A nanobody against a bacterial putative zinc ribbon domain-containing protein

The surface this nanobody covers on its target, a bacterial putative zinc ribbon domain-containing protein, joins an N-terminal loop to neighbouring helices and the turn between them. It mixes methionines and aromatic rings with acidic loop residues.

Target sequence: MDFCQSCGMPLENPGDHGTGSDGGIDNDYWCHCLVAGRFTEPDITMEEMIDKVVGYMENHADIPKGQARPMLVTFMPTLKRWKGEGYFPPTLKHKN

Starting nanobody: EVQLVESGGGLVQAGGSLRLSCVASGITKPGVLAAWYRQPPGNERDWVATILVDVTGYADSVKGRFTVSRDNAKNTLYLQMNSLEPEDTATYYCWDGDRKIWGQGTLVTVSS

The predicted pose of the binder on its target:
């Protein structure tokens, strides 16, 4: 199951994926969330992201008004960006 | 192309149980967002339940009686319906939120 670790957007097609610091395809993030290894909205809070995704789900995912927020309050903290794992560049490795 | 096929509908007495299945074909990855809706005779389609990855949400009228789940290995969405009431009589539809497509529906009739 492939979805963005910042906003939850399904990653259905190859063009949906973001790009890493080396310009390669990133497997964890959506193309509008990660570009060249940088978050497009680096200062957005998790609560602000929940607000955006609630609006999206109510307008595009056919979920009744008021029903998306409780699900997203539970779901959003499980994503890598919001539980502190963030983006780890593929060319950065820990030295011994 | 993605297609959704519901099954498991039928006639059941009040207090009974049914499990609906929705099999997705033509997909290469498990879906993220899926839902069940129902359309009672002569009425509009109503939301029943949603699953986002493994987080679930339910309409108040079915909460505690219905459970949505899925098996990603089988590309199948389930709706377990317990303690059925005549008011649950409807055609039940599955919906794929990733691709925004509907199944054909399966009829559930609950007799008193």

Residues are numbered sequentially along each chain, without an antibody scheme. However plausible, all structures and binding effects here are computed rather than measured. Each mutant alters the reference, the best nanobody so far, and is compared with it.

1. Problem: G57S adds a side chain in CDR2, where glycine grazes target M71. Gain, loss or no change? Solution: A large predicted loss, with no reliable placement on the target. The site may lack room, or need a backbone shape that glycine adopts easily.

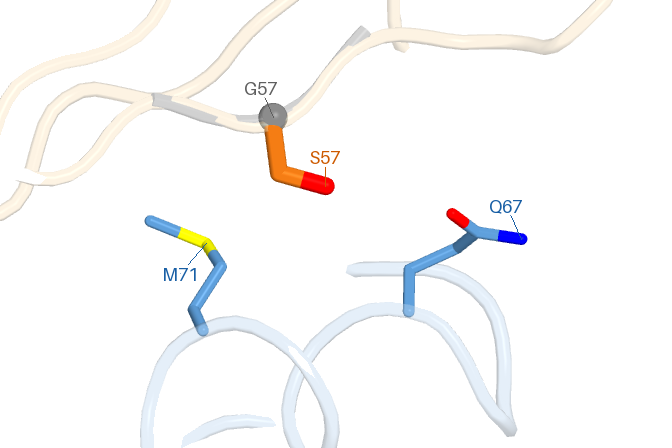
G57S beside target Q67 and M71, with the old side chain gray, the new one orange and target residues blue. These views use one predicted model apiece and draw its polar contacts as dashes; some don't hold up in repeat predictions, and the text doesn't count them.

2. Problem: G31I replaces a CDR1 glycine that brushes target M1. Is predicted binding stronger or weaker? Solution: Much weaker, and the binding position becomes uncertain. Isoleucine branches right next to the backbone, which may strain this loop.

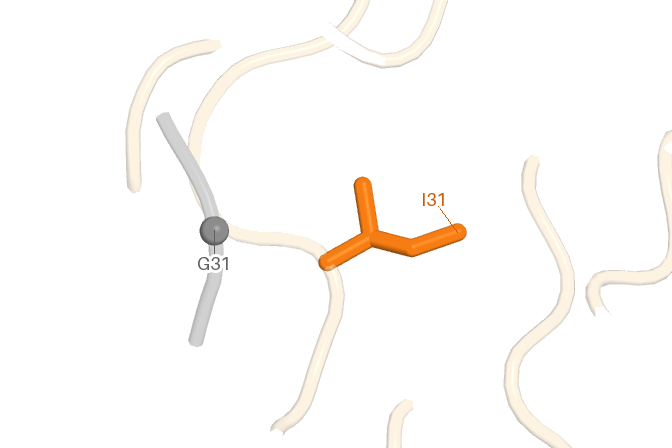
G31I, with no target residue near enough to draw.

3. Problem: K29S and V32F alter CDR1. K29 forms a salt bridge with target D2 and hydrogen-bonds to target L11's backbone; V32 nestles against target M1, F3 and P10. How would you characterise the outcome? Solution: Severely impaired predicted binding, with no dependable arrangement. Lost charge pairing, crowding by the ring, or both could be responsible.

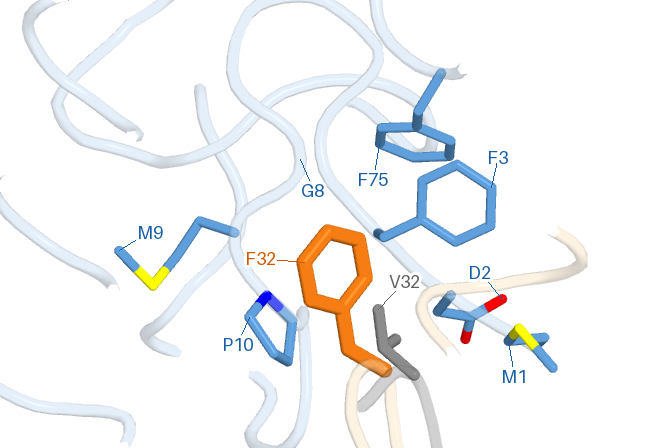
V32F laid onto the reference pose, with target M1, F3, P10 and F75.

4. Problem: L33H changes a CDR1 leucine resting on target M57, and R99K a CDR3 arginine salt-bridged to target E12. How does binding shift, if at all? Solution: Sharply downward in the prediction, leaving no convincing complex. Histidine may be too polar beside methionine, while lysine keeps the charge but alters its reach.

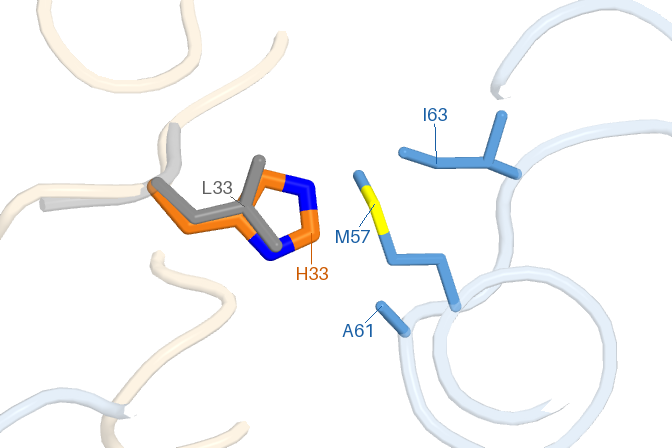
L33H laid onto the reference pose, with target M57, A61 and I63.

5. Problem: In CDR3, W95L shrinks a tryptophan lying against target A61, and G97A replaces a glycine without lasting contact. Is predicted binding better, or not? Solution: Better, and this becomes the reference. A97 now meets target A61, L95 skims target A61 and D62, and binder Y37 stops leaning on D62. The small methyl may fit there more comfortably than the ring, though neither mutation is tested alone.

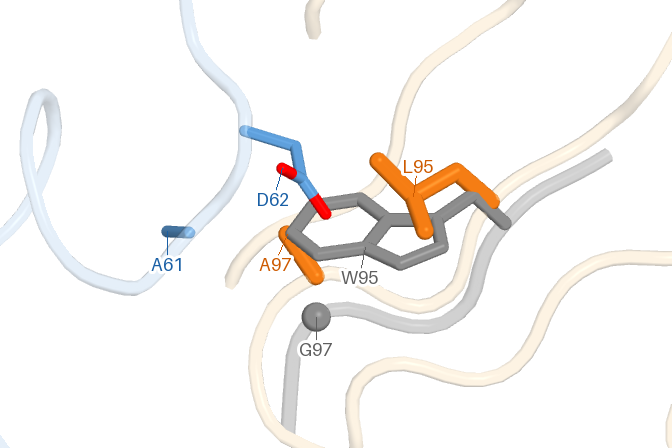
W95L and G97A beside target A61 and D62.

6. Problem: P30F replaces a CDR1 proline grazing target M1, and D98N neutralises a CDR3 aspartate against target P10. Is this a poorer binder than the reference? Solution: No, it is predicted to be about equivalent, and the reference stays. N98 still meets target P10, F30 finds no steady partner, and binder K29 loses contacts with target L11 and E12. The added ring apparently contributes little.

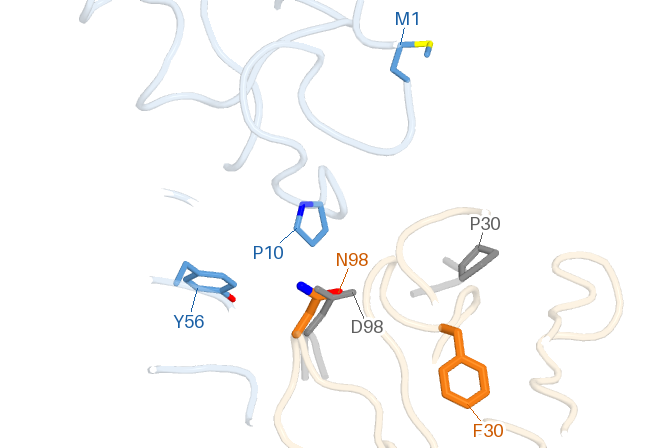
D98N and P30F with target M1, P10 and Y56.

7. Problem: G31L returns to the CDR1 glycine brushing target M1. Gain, loss or no change? Solution: A predicted gain, carried forward. L31 itself only skims M1, but binder P30 and V32 settle against it. Binder T28 gains a hydrogen bond to target E12 as K29 slips off it. Leucine, branching farther from the backbone than isoleucine, may shape the loop to help its neighbours.

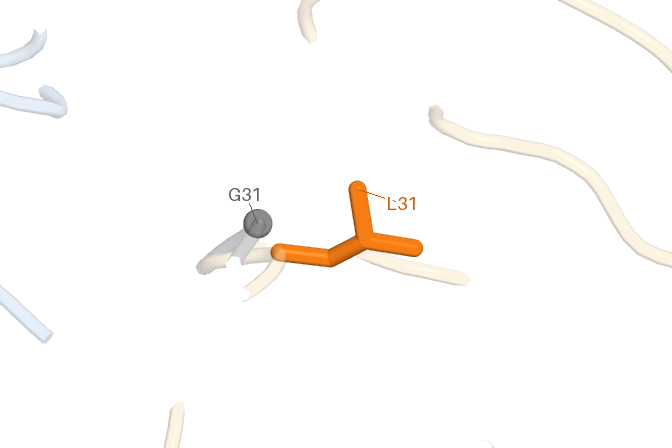
G31L, with no target residue near enough to draw.

8. Problem: P30G removes a proline now resting on target M1. K100R changes a CDR3 lysine that lies against target H60 and hydrogen-bonds to its backbone. Stronger or weaker? Solution: Stronger by prediction, making this the reference. R100 keeps lysine's contacts. Binder I27, K29 and, lightly, G30 meet target E12, and K29 trades its bond to target L11 for one from its own backbone to E12. Glycine may let CDR1 resettle, but arginine could also contribute.

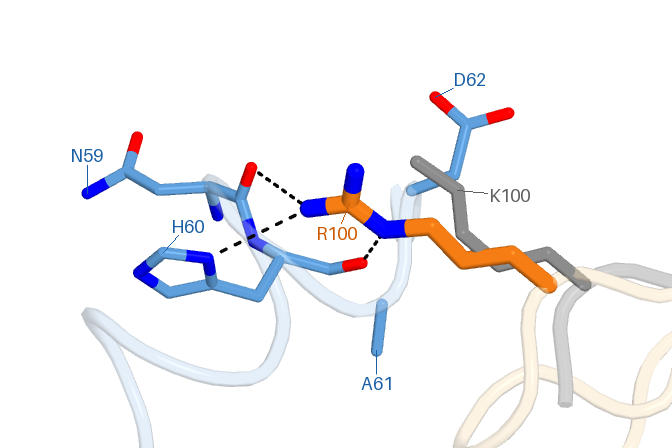
K100R beside target N59, H60, A61 and D62.

9. Problem: V53P changes a CDR2 valine seated against target M1, F3 and F75. How would you describe the effect? Solution: Greatly impaired predicted binding. The nanobody sits differently, and P53 holds no lasting contact. Proline probably distorts the loop and forfeits valine's hydrophobic fit.

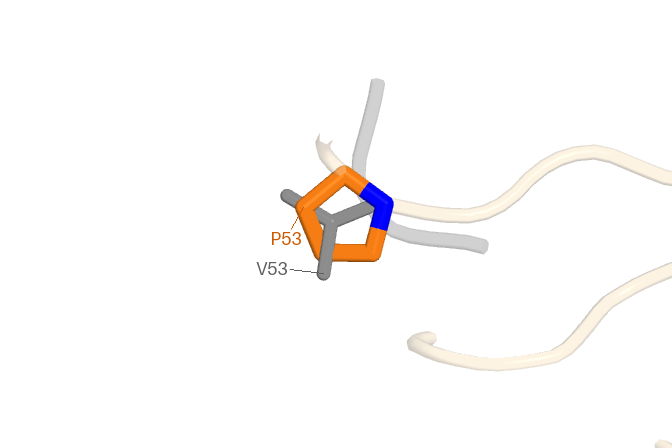
V53P, with the reference laid onto the new pose and no target residue near enough to draw.

10. Problem: L33M changes the leucine on target M57, and L95E the leucine skimming target A61 and D62. Which way, if any, does predicted binding move? Solution: Far downward. M33 keeps its partner, but E95 presses against the likewise negative D62. Binder A97 leaves target A61, and binder D98 loses a hydrogen bond to target Y56. Charge repulsion is plausible, though not isolated.

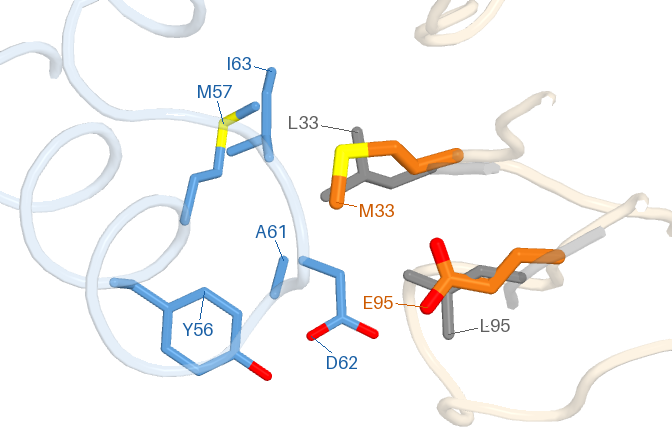
L33M and L95E with target Y56, M57, A61 and D62.

11. Problem: K29H replaces the lysine that pairs with target D2 and contacts target E12; L33W enlarges the leucine on target M57. Is binding better afterwards, or not? Solution: It is predicted to be far worse. H29 hydrogen-bonds to both partners without a salt bridge, and W33 spreads over target Y56, M57, H60 and A61. Other contacts appear, but binder I27, A97 and D98 lose some. Broader contact may not repay lost charge pairing and displaced neighbours.

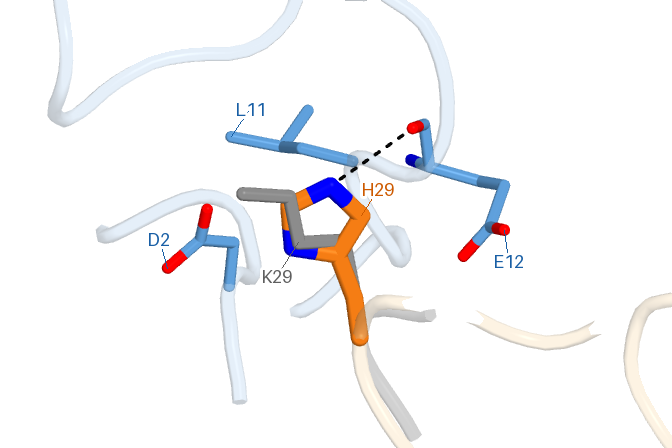
K29H beside target D2, L11 and E12.

12. Problem: L31T changes the leucine grazing target M1, and T50V a CDR2 threonine against target I63 and M71. Is this a poorer binder than the reference? Solution: Yes, much poorer by prediction. Both positions keep their contacts, yet binder I27 and T28 release target E12. Threonine branches like isoleucine and may unsettle CDR1, although losing the hydroxyl at 50 could also matter.

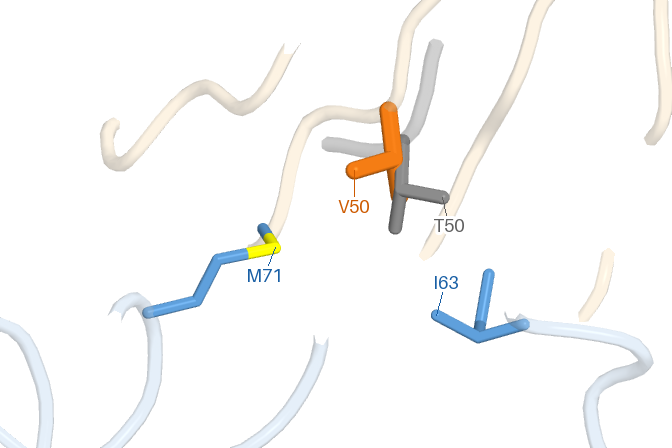
T50V beside target I63 and M71.

13. Problem: V53S replaces the valine on target M1, F3 and F75, and G57D the glycine near target M71. Gain, loss or no change? Solution: A large predicted loss, without a trustworthy placement. Both mutations put polar groups beside greasy side chains, probably a poor match.

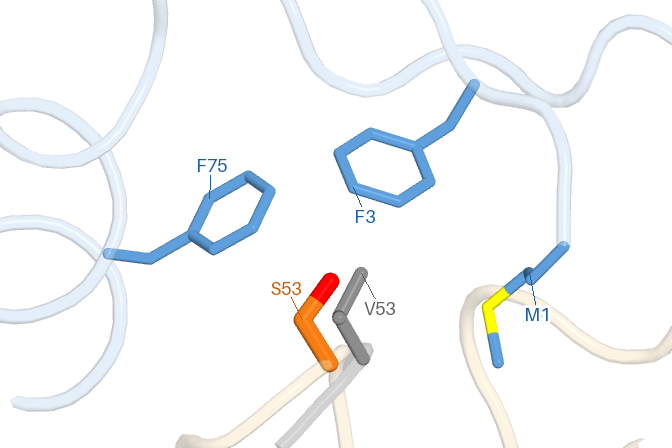
V53S laid onto the reference pose, with target M1, F3 and F75.

14. Problem: T50L enlarges the threonine against target I63 and M71. Stronger or weaker? Solution: Predicted binding is weaker. L50 touches the same residues, so the contacts do not explain the decline. Threonine's size or hydroxyl may suit the site better.

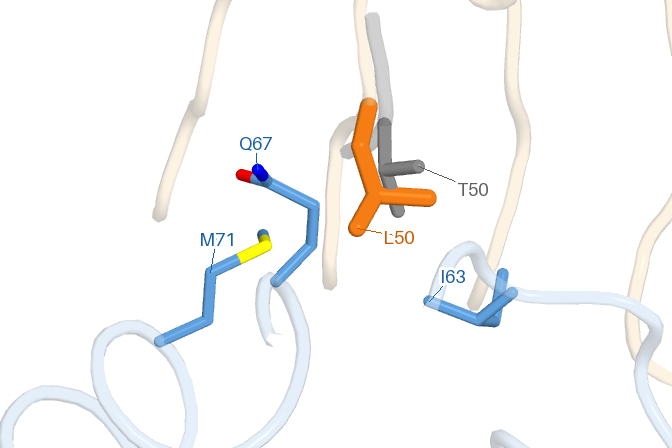
T50L beside target I63, Q67 and M71.

15. Problem: K29R changes the lysine engaging target D2 and E12, and A97Y the alanine on target A61. How would you characterise the result? Solution: Heavily impaired predicted binding, in a different orientation. R29 lies on target M1, and Y97 on target F3, M57 and M71. Tyrosine may be too large for alanine's place, though arginine could share the blame.

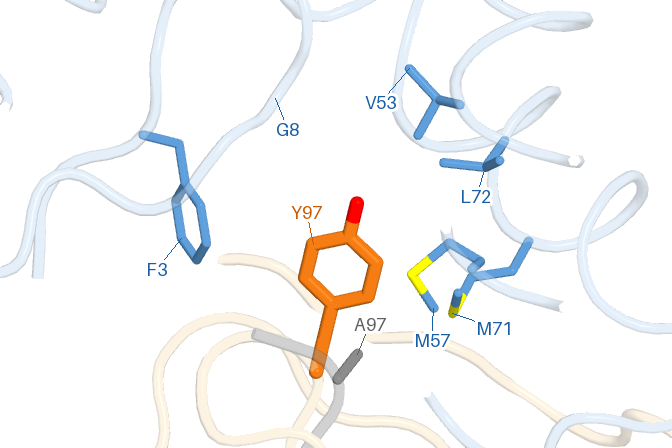
A97Y with target F3, M57 and M71, the reference laid onto the new pose.

16. Problem: L33I reshapes the leucine on target M57, and L95Y replaces the one skimming target A61 and D62. How does predicted binding shift, if at all? Solution: Steeply downward. Y95 hydrogen-bonds to target D62 and binder R99 pairs with target E12, but I33 loses steady contact and binder I27 leaves E12. The new polar links may not offset the lost packing.

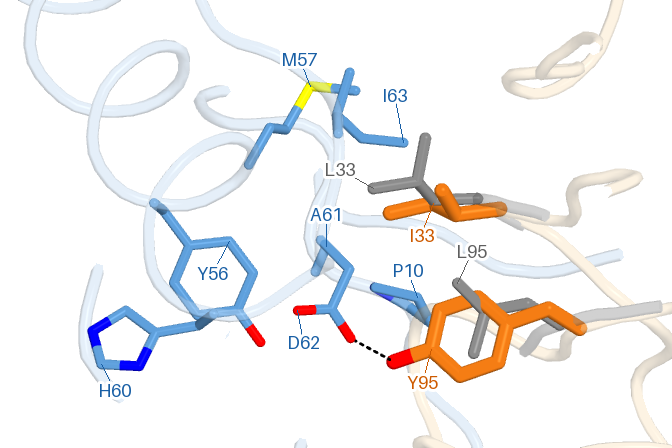
L33I and L95Y with target M57, A61, D62 and I63.

17. Problem: V53W enlarges the valine on target M1, F3 and F75, while R100L replaces the arginine bonded to target H60's backbone. Is predicted binding better, or not? Solution: It is far worse, and no clear arrangement emerges. Tryptophan may overfill the patch, and leucine's side chain cannot donate a hydrogen bond.

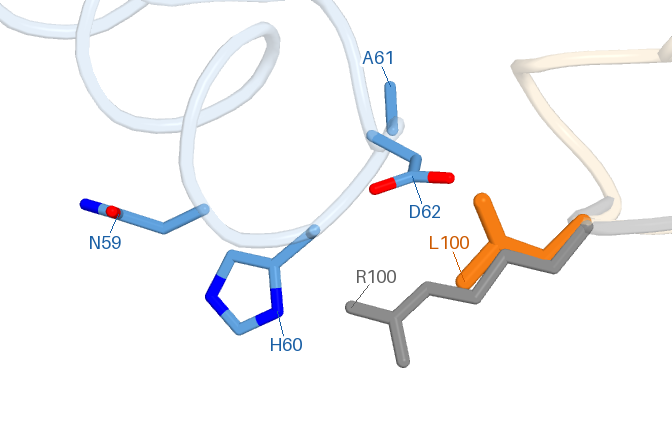
R100L laid onto the reference pose, with target N59, H60, A61 and D62.

18. Problem: In CDR2, L52F changes a leucine touching target F75, and V53L the valine on target M1, F3 and F75. Is this a poorer binder than the reference? Solution: Yes, far poorer in the prediction, with its placement unresolved. Both residues remain hydrophobic, suggesting that size and shape matter too.

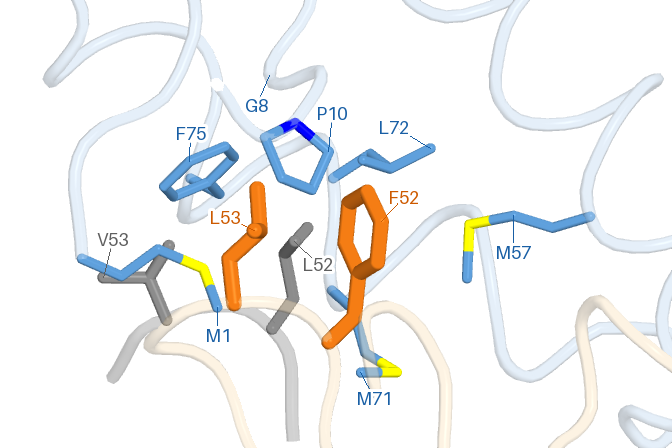
V53L and L52F with target M1, P10, M71 and F75.

The best design is mutant 8, which carries P30G, G31L, W95L, G97A and K100R and is predicted to bind far better than the start.

Final nanobody: EVQLVESGGGLVQAGGSLRLSCVASGITKGLVLAAWYRQPPGNERDWVATILVDVTGYADSVKGRFTVSRDNAKNTLYLQMNSLEPEDTATYYCLDADRRIWGQGTLVTVSS

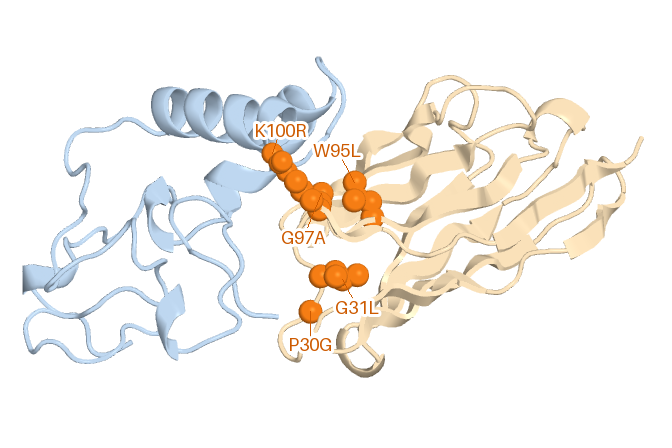
The final complex, with the target pale blue, the binder pale orange and side chains that differ from the start as orange spheres.

What does this target want? The predictions favor modest hydrophobic side chains on its methionines and phenylalanines: binder V32 and V53 on target M1 and F3, L33 on target M57, and L52 and V55 on target F75. Beside target M71, they favor keeping binder T50 and G57.

Around that core, they favor lysine at binder 29 for target D2, and a CDR1 with G30 and L31 that brings residues 27 to 29 against target E12. In CDR3, they favor L95 with a small A97 at target A61, D98 bonded to target Y56, and a long hydrogen-bond donor at 100 for target H60.

They argue against branching next to the backbone at binder 31, an acid at 95 facing target D62, bulk at 32 or 97, and replacing L33 or V53. Many of these cautions rest on paired mutations, so the blame on any one position remains an inference.